The binder covers one face of a helix on lachrymatory-factor synthase, together with the loops and strands beside it, a surface that mixes nonpolar patches with polar and charged side chains. It is an 86-residue minibinder that meets this target through its first two helices and the loop between them.

Target sequence: MGEENVQKLKWEGKSTAEVRSLTADEVWPLLADDYCSLHKLLPGVLDSCSWVEGSPGQPGLTRRCANTSTSRWAEERLIAIDTEEMWFTYEVTANNVGLQSYQATIRVSPSVEEGGCKIEWSFVSEPAEGWKMEDLSSYIESCVQAMALNIEVALKPQGTAC

Starting binder sequence: MEELLERWEEQLEKNLKQAKKHAGNPSLVEFLRAQLDAQFEIFMKYVEENSEDGESGEELLEKVIEMYEYYEQKMFDKFPPPFKKQ

Here is the predicted structure of the unmutated complex.
């Protein structure tokens, strides 16, 4: 009975975007090594992202992501990371946007086509206040697609290759 | 460069469709507008930094501006910003 109740209380979704001009090895550090700089990947959605506590690459690393023009923010704590398989999971520990028990996993994987990769953003949460599940899914979809495009347009690696 | 503009245009069409579908959620519409504004700045900078000098570069900048104005107007027409105090 508990497992069925948990499923009824949970929203979940998954969105995938392609990055065609950068490899997984080039994209992964932008997401993981620069965990506290997420606003560089999602300008407009976020205008700041800063370190709260914890150490780079370790569970417990916490970022505060905000959009000050709309007074919206969330604190996001890294709870698991796998650099070899290129994924990490974080949870929202505090926010003012209505998220409830929200966790997300970001995964980067090589594309079957040469020279590119994919960014997958999946989430699980309890129903968010003021949202429908479709709204949250659409928000995440728009974010991952924008992130992939922003990376190709603005964040292409410069001078760091061997 | 034209490929990335096409992908941006496809993304904007999808976002407009989502805004229309979810019109009852002003927070989602607000997020989509903010993405449009931020991406406009990114693409303007990208074209400025990567275009040839002269008329070819000016044409690409005009294209970015035209795309922005079109989608901004479409978003505004369907979901006008709420009246703000002050």
């Amino acid at each position: 009975m508990g497992e069925e109740n948990v499923q009824k209380l949970k929203w979940e979704g998954k969105s995938t975007a392609e990055v065609r001009s950068l490899t997984a090895d080039e994209v992964w550090p932008l997401l993981a090594d620069d965990y506290c700089s997420l606003h560089k990947l999602l300008p407009g959605v976020l205008d700041s992202c800063s370190w709260v506590e914890g150490s780079p690459g370790q569970p417990g690393l916490t970022r505060r992501c905000a959009n000050t023009s709309t007074s919206r923010w969330a604190e996001e704590r890294l709870i698991a990371i796998d650099t070899e398989e290129m994924w990490f999971t974080y949870e929202v520990t505090a926010n003012n946007v209505g998220l409830q028990s929200y966790q997300a996993t970001i995964r980067v994987s090589p594309s079957v086509e040469e020279g590119g990769c994919k960014i997958e953003w999946s989430f699980v949460s309890e129903p968010a206040e003021g949202w429908k599940m479709e709204d949250l899914s659409s928000y995440i979809e728009s974010c991952v697609q924008a992130m992939a495009l922003n990376i190709e347009v603005a964040l292409k690696p410069q001078g760091t290759a061997c | 460069m034209e490929e990335l503009l096409e992908r941006w245009e496809e993304q904007l069409e999808k976002n407009l469709k989502q805004a229309k579908k979810h019109a009852g959620n002003p927070s989602l519409v607000e997020f989509l507008r903010a993405q449009l504004d931020a991406q406009f700045e990114i693409f303007m900078k990208y074209v400025e930094e990567n275009s040839e000098d002269g008329e070819s570069g000016e044409e690409l900048l005009e294209k970015v501006i035209e795309m922005y104005e079109y989608y901004e107007q479409k978003m505004f027409d369907k979901f006008p910003p709420p009246f703000k105090k002050q």

All structures and outcomes here come from computer prediction, and none from laboratory measurement. Every change is to the binder, and each trial is built on and compared with the running best.

## Trial 1: Positions 3, 35 and 38

Hypothetically, would E3D+Q35T+A38F make this binder worse or better at binding the target? Worse, by prediction. The shorter D3 loses a salt bridge to target R20, and T35 gives up glutamine's packing against target V45 and hydrogen bond to S142. F38 reaches target N150 as well as P43, but the losses may outweigh that. The starting design remains the running best.

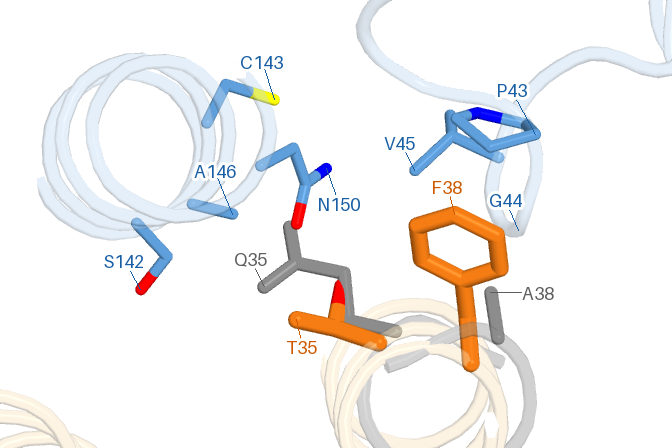
Q35T+A38F near target P43, V45, S142 and N150, with old side chains gray, new ones orange and target residues blue. Throughout, dashed lines are the polar contacts of just the one model drawn; the text counts only contacts that most of the models share.

## Trial 2: Positions 7 and 30

What's the predicted binding verdict on R7H+E30Y? Indifferent: no real change, so neither is kept. In helix 1, H7 hydrogen-bonds to target R20 but loses arginine's links to target E18, L149 and E152. In helix 2, Y30 trades a salt bridge with target R72 for packing against T70. Removing a positive charge beside target R20 may offset some of the losses.

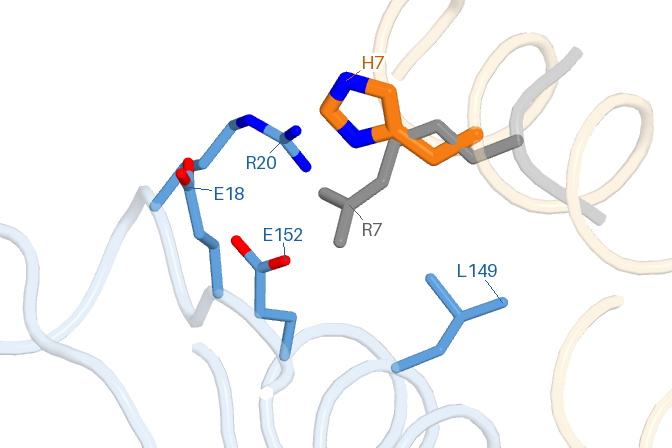
R7H with target E18, R20, L149 and E152.

## Trial 3: Positions 27 and 38

Is the S27A+A38L variant a weaker or stronger partner for the target? Much weaker, the prediction says, and it is dropped. A27 cannot make serine's hydrogen bond to target R72, while L38 only keeps alanine's contact with target P43. Other contacts disappear, including the hydrogen bond from binder Q35 to target S142, so the added bulk may disturb how helix 2 sits.

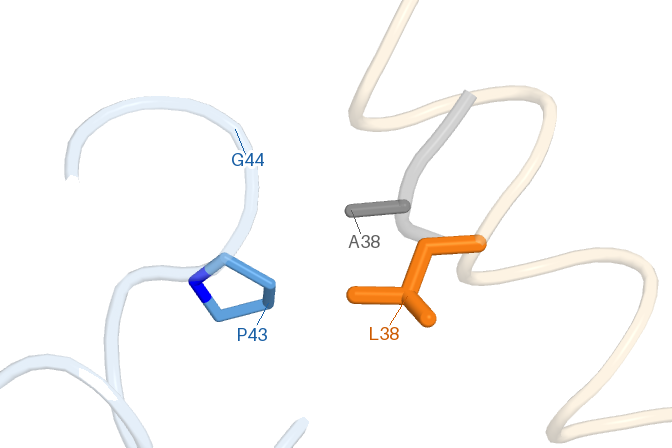
A38L beside target P43 and G44.

## Trial 4: Positions 30 and 43

Would E30D+F43I be expected to worsen or improve binding? Worsen it, so the running best stands. D30 preserves the salt bridge to target R72. I43 largely loses the phenylalanine ring's contact with target L149 and V153, and binder Q39 stops hydrogen-bonding to target N150. Branched isoleucine may fit this patch poorly, though its effect is not isolated.

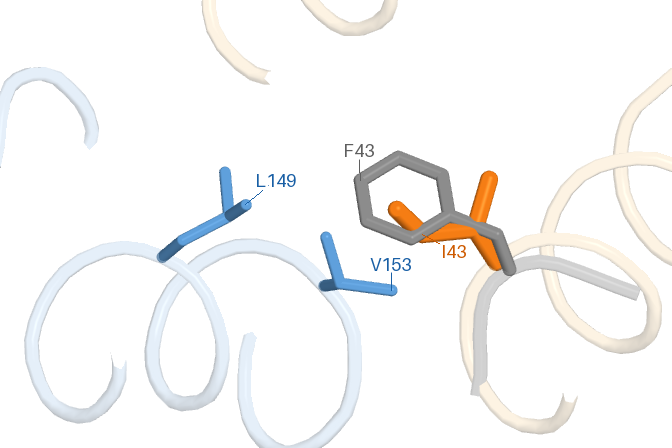
F43I opposite target L149 and V153.

## Trial 5: Positions 7, 14 and 27

What's the verdict on R7K+K14L+S27E? Indifferent: modelled binding hardly moves, and the set is left behind. K7 keeps most of arginine's contacts, including the salt bridge to target E152, while L14 loses the one to target E141. E27 pairs with target R72 as binder E30 lets go of it, apparently exchanging one salt bridge for another.

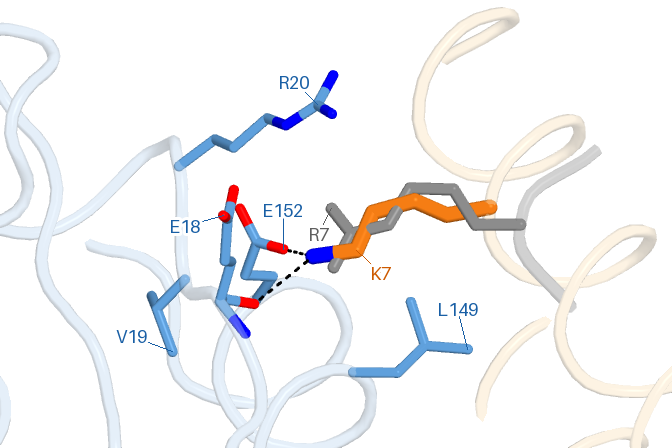
R7K among target E18, R20, L149 and E152.

## Trial 6: Positions 8, 11, 14 and 18

Is W8M+Q11L+K14L+Q18N a weaker or stronger partner? Stronger, it appears from the prediction, and it becomes the running best. Along helix 1, L11 replaces a hydrogen bond to the target backbone with packing against target Q145 and A146. L14 gives up a salt bridge but lies against target E141 and Q145. M8 and N18 only graze target L149 and S138, respectively. The leucines plausibly help by covering nonpolar parts of the target helix, but no single change can be credited.

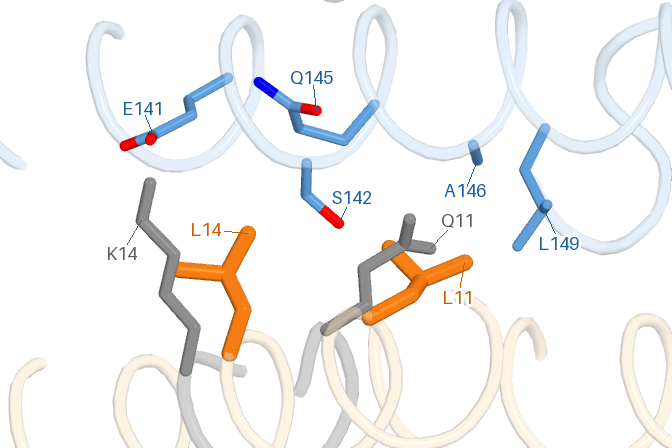
Q11L+K14L along target E141, Q145, A146 and L149.

## Trial 7: Positions 46 and 50

Hypothetically, would Y46L+N50V make binding worse or better? Neither, as computed, and the pair is not kept. L46 rests on target V153 as tyrosine did, which suggests that this contact needs no aromatic ring. Position 50, farther along helix 2, has no lasting contact with the target before or after.

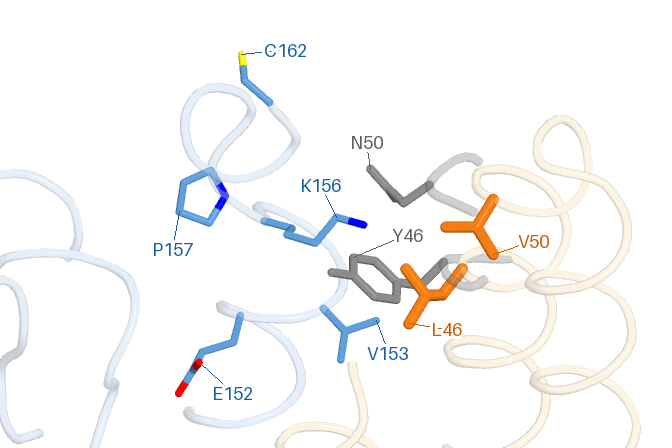
Y46L+N50V near target E152, V153, K156 and P157.

## Trial 8: Positions 3 and 43

What's the binding verdict on E3S+F43Y? Unfavorable: weaker predicted binding, so both are discarded. S3 forfeits the salt bridge to target R20, and neighboring binder L4 comes off target V153. Y43 still covers target L149 and V153, but brings a polar hydroxyl to a nonpolar patch. Either change could be responsible.

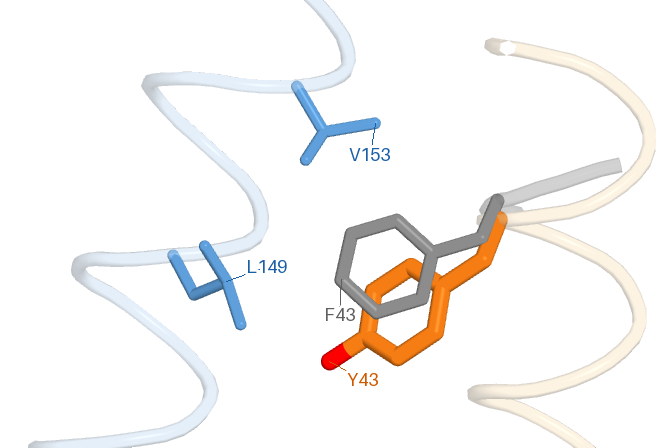
F43Y with target L149 and V153.

## Trial 9: Positions 8, 25 and 43

Is the M8W+N25S+F43Y variant a weaker or stronger partner? Weaker in the model, and it is set aside. The restored W8 scarcely reaches target L149. In the binder's loop, S25 loses asparagine's hydrogen bond and packing with target D135, while Y43 keeps target V153 but loses L149. The cost may therefore come from both ends of the interface.

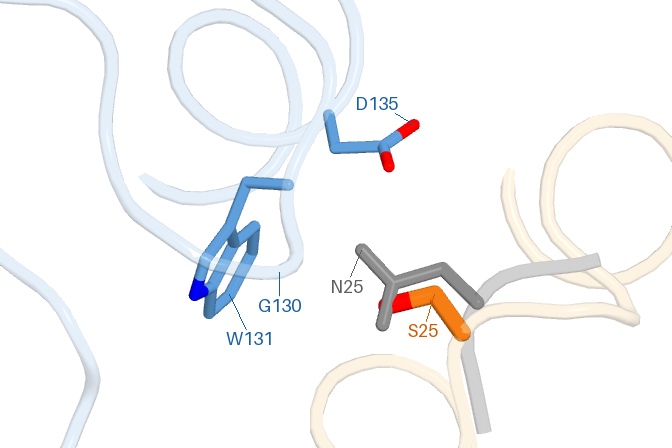
N25S near target G130, W131 and D135.

## Trial 10: Positions 27 and 57

Would S27E+G57A make the binder worse or better at binding? Better, by prediction, giving a new running best. E27 replaces serine's hydrogen bond to target R72 with a salt bridge and also hydrogen-bonds to target W131. Unlike in trial 5, binder E30 keeps its own bridge. A57 makes no stable target contact, but alanine favors helices more than glycine and may steady helix 3.

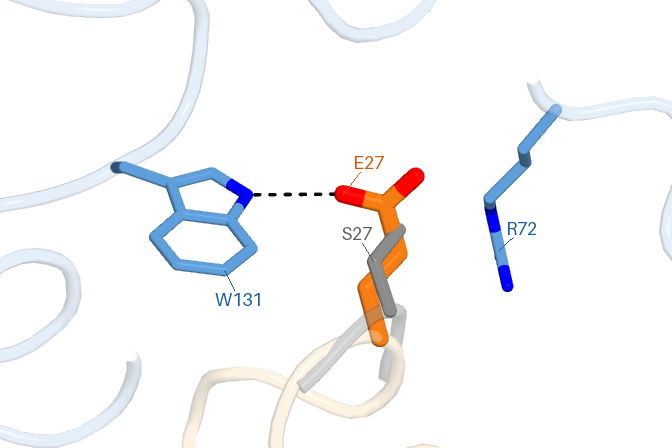
S27E beside target R72 and W131.

## Trial 11: Positions 4, 15 and 46

What's the verdict on L4R+N15S+Y46F? Very unfavorable: computed binding is far weaker, and none is kept. R4 still touches target V153 and adds a hydrogen bond to target S21, but puts a charge by a nonpolar patch. S15 loses a hydrogen bond to target S142. F46 stays on target V153 while binder I42 leaves it, so disturbed packing there may contribute.

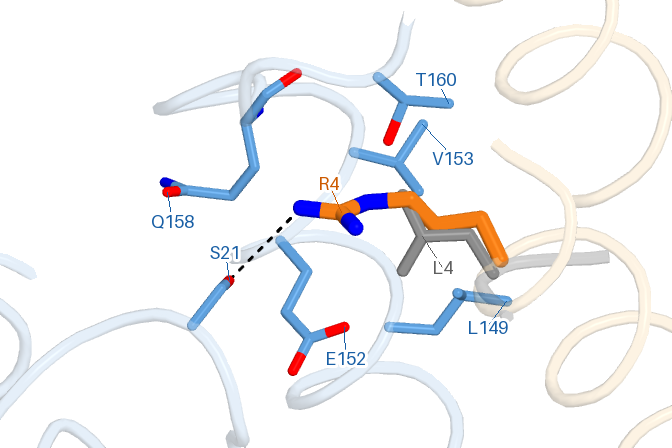
L4R with target S21, L149, E152 and V153.

## Trial 12: Positions 15, 35 and 79

Is N15L+Q35M+F79L a weaker or stronger partner? Stronger, the model suggests, and all three enter the running best. Where glutamine offered a hydrogen bond to target S142, M35 nestles among target V45, Y139, S142 and C143, a largely nonpolar site that plausibly suits flexible methionine. L15 also loses a hydrogen bond to target S142, but binder N18 now supplies one. L79 has no regular target contact, and the individual effects remain unseparated.

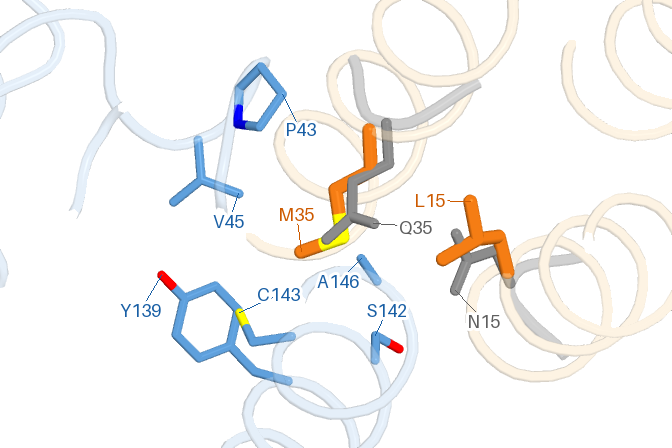
Q35M+N15L among target V45, Y139, S142 and C143.

## Trial 13: Positions 22, 27, 32 and 46

Hypothetically, would H22R+E27Y+L32N+Y46K worsen or improve binding? Worsen it, as modelled, so the running best holds. R22 hydrogen-bonds to target S138 and S142 but abandons D135, as does binder N25. Y27 gains aromatic packing at the price of the salt bridge to target R72. N32 sits clear of the target, and K46 still meets target V153. The new contacts seem not to repay those lost with charged partners.

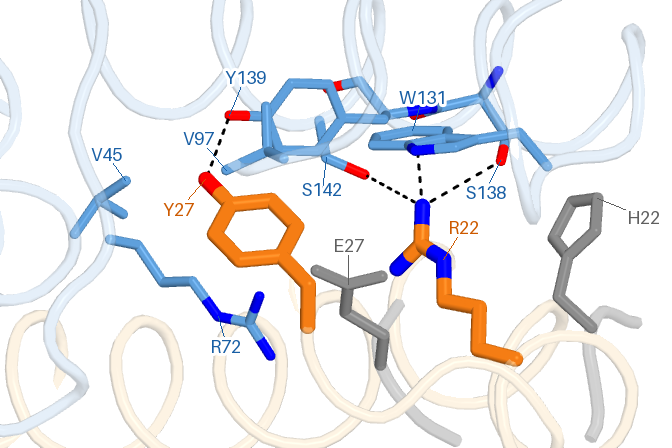
E27Y+H22R near target R72, W131, S138, Y139 and S142.

## Trial 14: Positions 21, 35, 39 and 43

What's the binding verdict on K21S+M35P+Q39L+F43L? Strongly unfavorable: much weaker predicted binding, and the set is dropped. P35 retains only target Y139, and proline probably distorts helix 2. L39 swaps a hydrogen bond to target N150 for contact with A146, and L43 leaves target L149 and V153. Although S21 gains a hydrogen bond to target D135, the whole binder shifts and helix 1 loses contacts too.

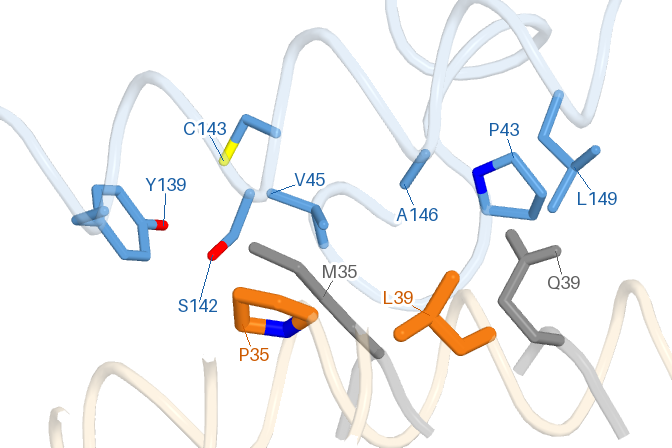
M35P+Q39L with target V45, Y139, C143 and A146.

## Trial 15: Positions 14, 18, 35 and 43

Is L14N+N18L+M35Q+F43M a weaker or stronger partner? Far weaker, by prediction, and it goes no further. N14 hardly reaches target E141 and Q145, and L18 packs against target S142 without asparagine's hydrogen bond. Q35 bonds to that serine but loses target Y139 and C143, while M43 only brushes target V153. Thinner packing along both helices is a likely cause.

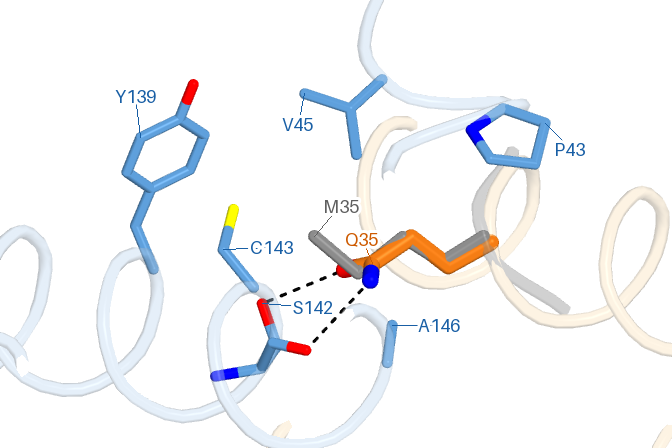
M35Q among target V45, Y139, S142 and C143.

## Trial 16: Positions 43 and 78

Would F43M+K78A be expected to make binding worse or better? Neither, so the running best is unchanged. M43 holds target V153 but not L149, which binder Q39 now touches while losing its hydrogen bond to target N150. A78, in helix 3, stays off the target. This tolerance of methionine suggests that the other changes drove the decline in trial 15.

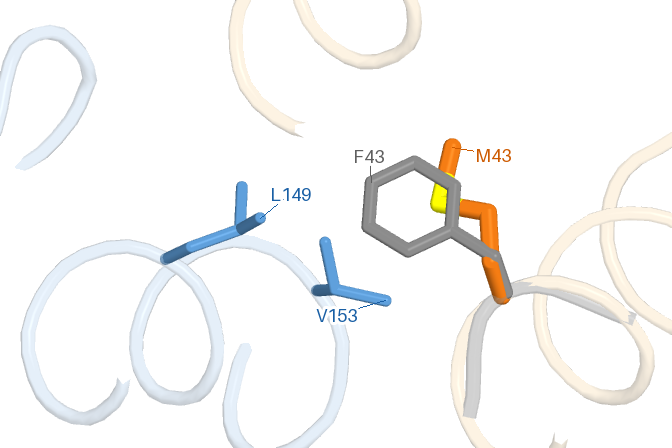
F43M opposite target L149 and V153.

## Trial 17: Positions 7, 43 and 86

What's the verdict on R7K+F43M+Q86N? Indifferent: no real change in computed binding, and nothing is carried forward. K7 preserves the salt bridge to target E152 and the hydrogen bond to target E18's backbone. M43 merely skims target V153, with binder Q39 again covering target L149, perhaps in compensation. N86, at the binder's tail, makes no lasting contact.

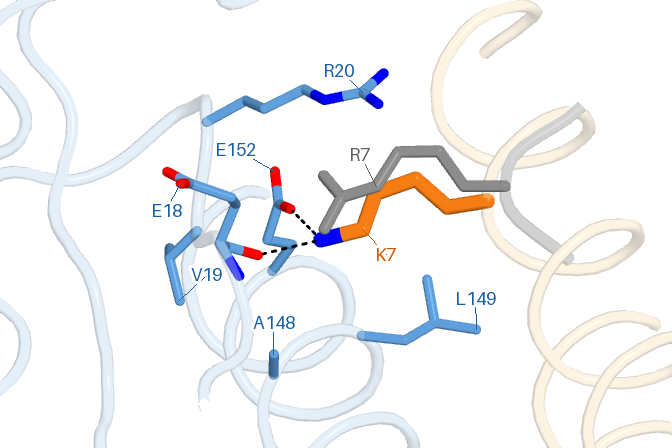
R7K near target E18, R20, L149 and E152.

## Trial 18: Positions 7 and 34

Is the R7K+A34S variant a weaker or stronger partner? Apparently neither, in the model, and it is not kept. K7 retains its salt bridge to target E152 but loses the hydrogen bond to target E18, and S34 sits on target G44 as alanine did. Binder M35 loses contact with target Y139 and C143, so the contacts do not fully explain the unchanged outcome.

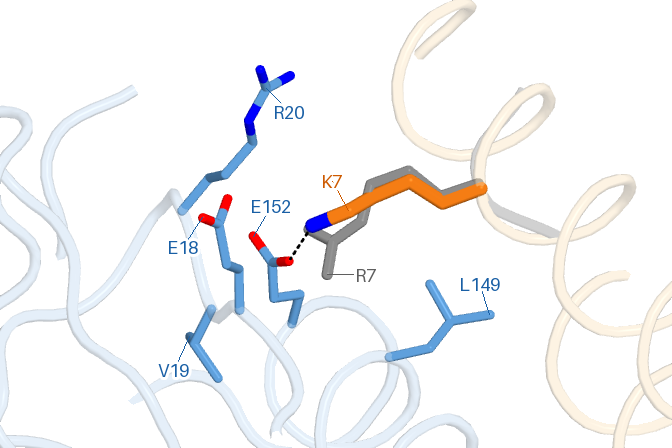
R7K beside target E18, R20, L149 and E152.

## The overall best and its interface

The overall best comes from trial 12 and is predicted to bind far better than the start. It carries W8M+Q11L+K14L+N15L+Q18N+S27E+Q35M+G57A+F79L.

Its sequence: MEELLERMEELLELLLKNAKKHAGNPELVEFLRAMLDAQFEIFMKYVEENSEDGESAEELLEKVIEMYEYYEQKMFDKLPPPFKKQ

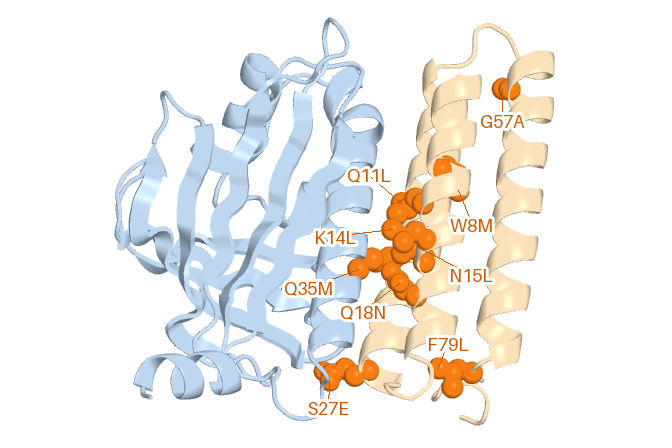
The final complex, with the target pale blue, the binder pale orange and side chains that differ from the start as orange spheres.

In the middle of the interface, the predictions favor nonpolar side chains: leucines at binder positions 11 and 14 around target Q145, and methionine at 35 between target V45 and Y139. Each arrived with other changes, so its own contribution is inferred. Binder L4, I42, F43 and Y46 surround target V153, with methionine tolerated at 43 and leucine at 46.

Around that packing, they favor matched polar partners: binder E27 and E30 for target R72, binder H22 and N25 for target D135, binder N18 for target S142, and arginine or lysine at 7 for target E152.

The changes to avoid, all judged in combinations, are bulk at 38, proline or threonine at 35, arginine at 4, shorter side chains at 3 or 25, and isoleucine, leucine or tyrosine at 43.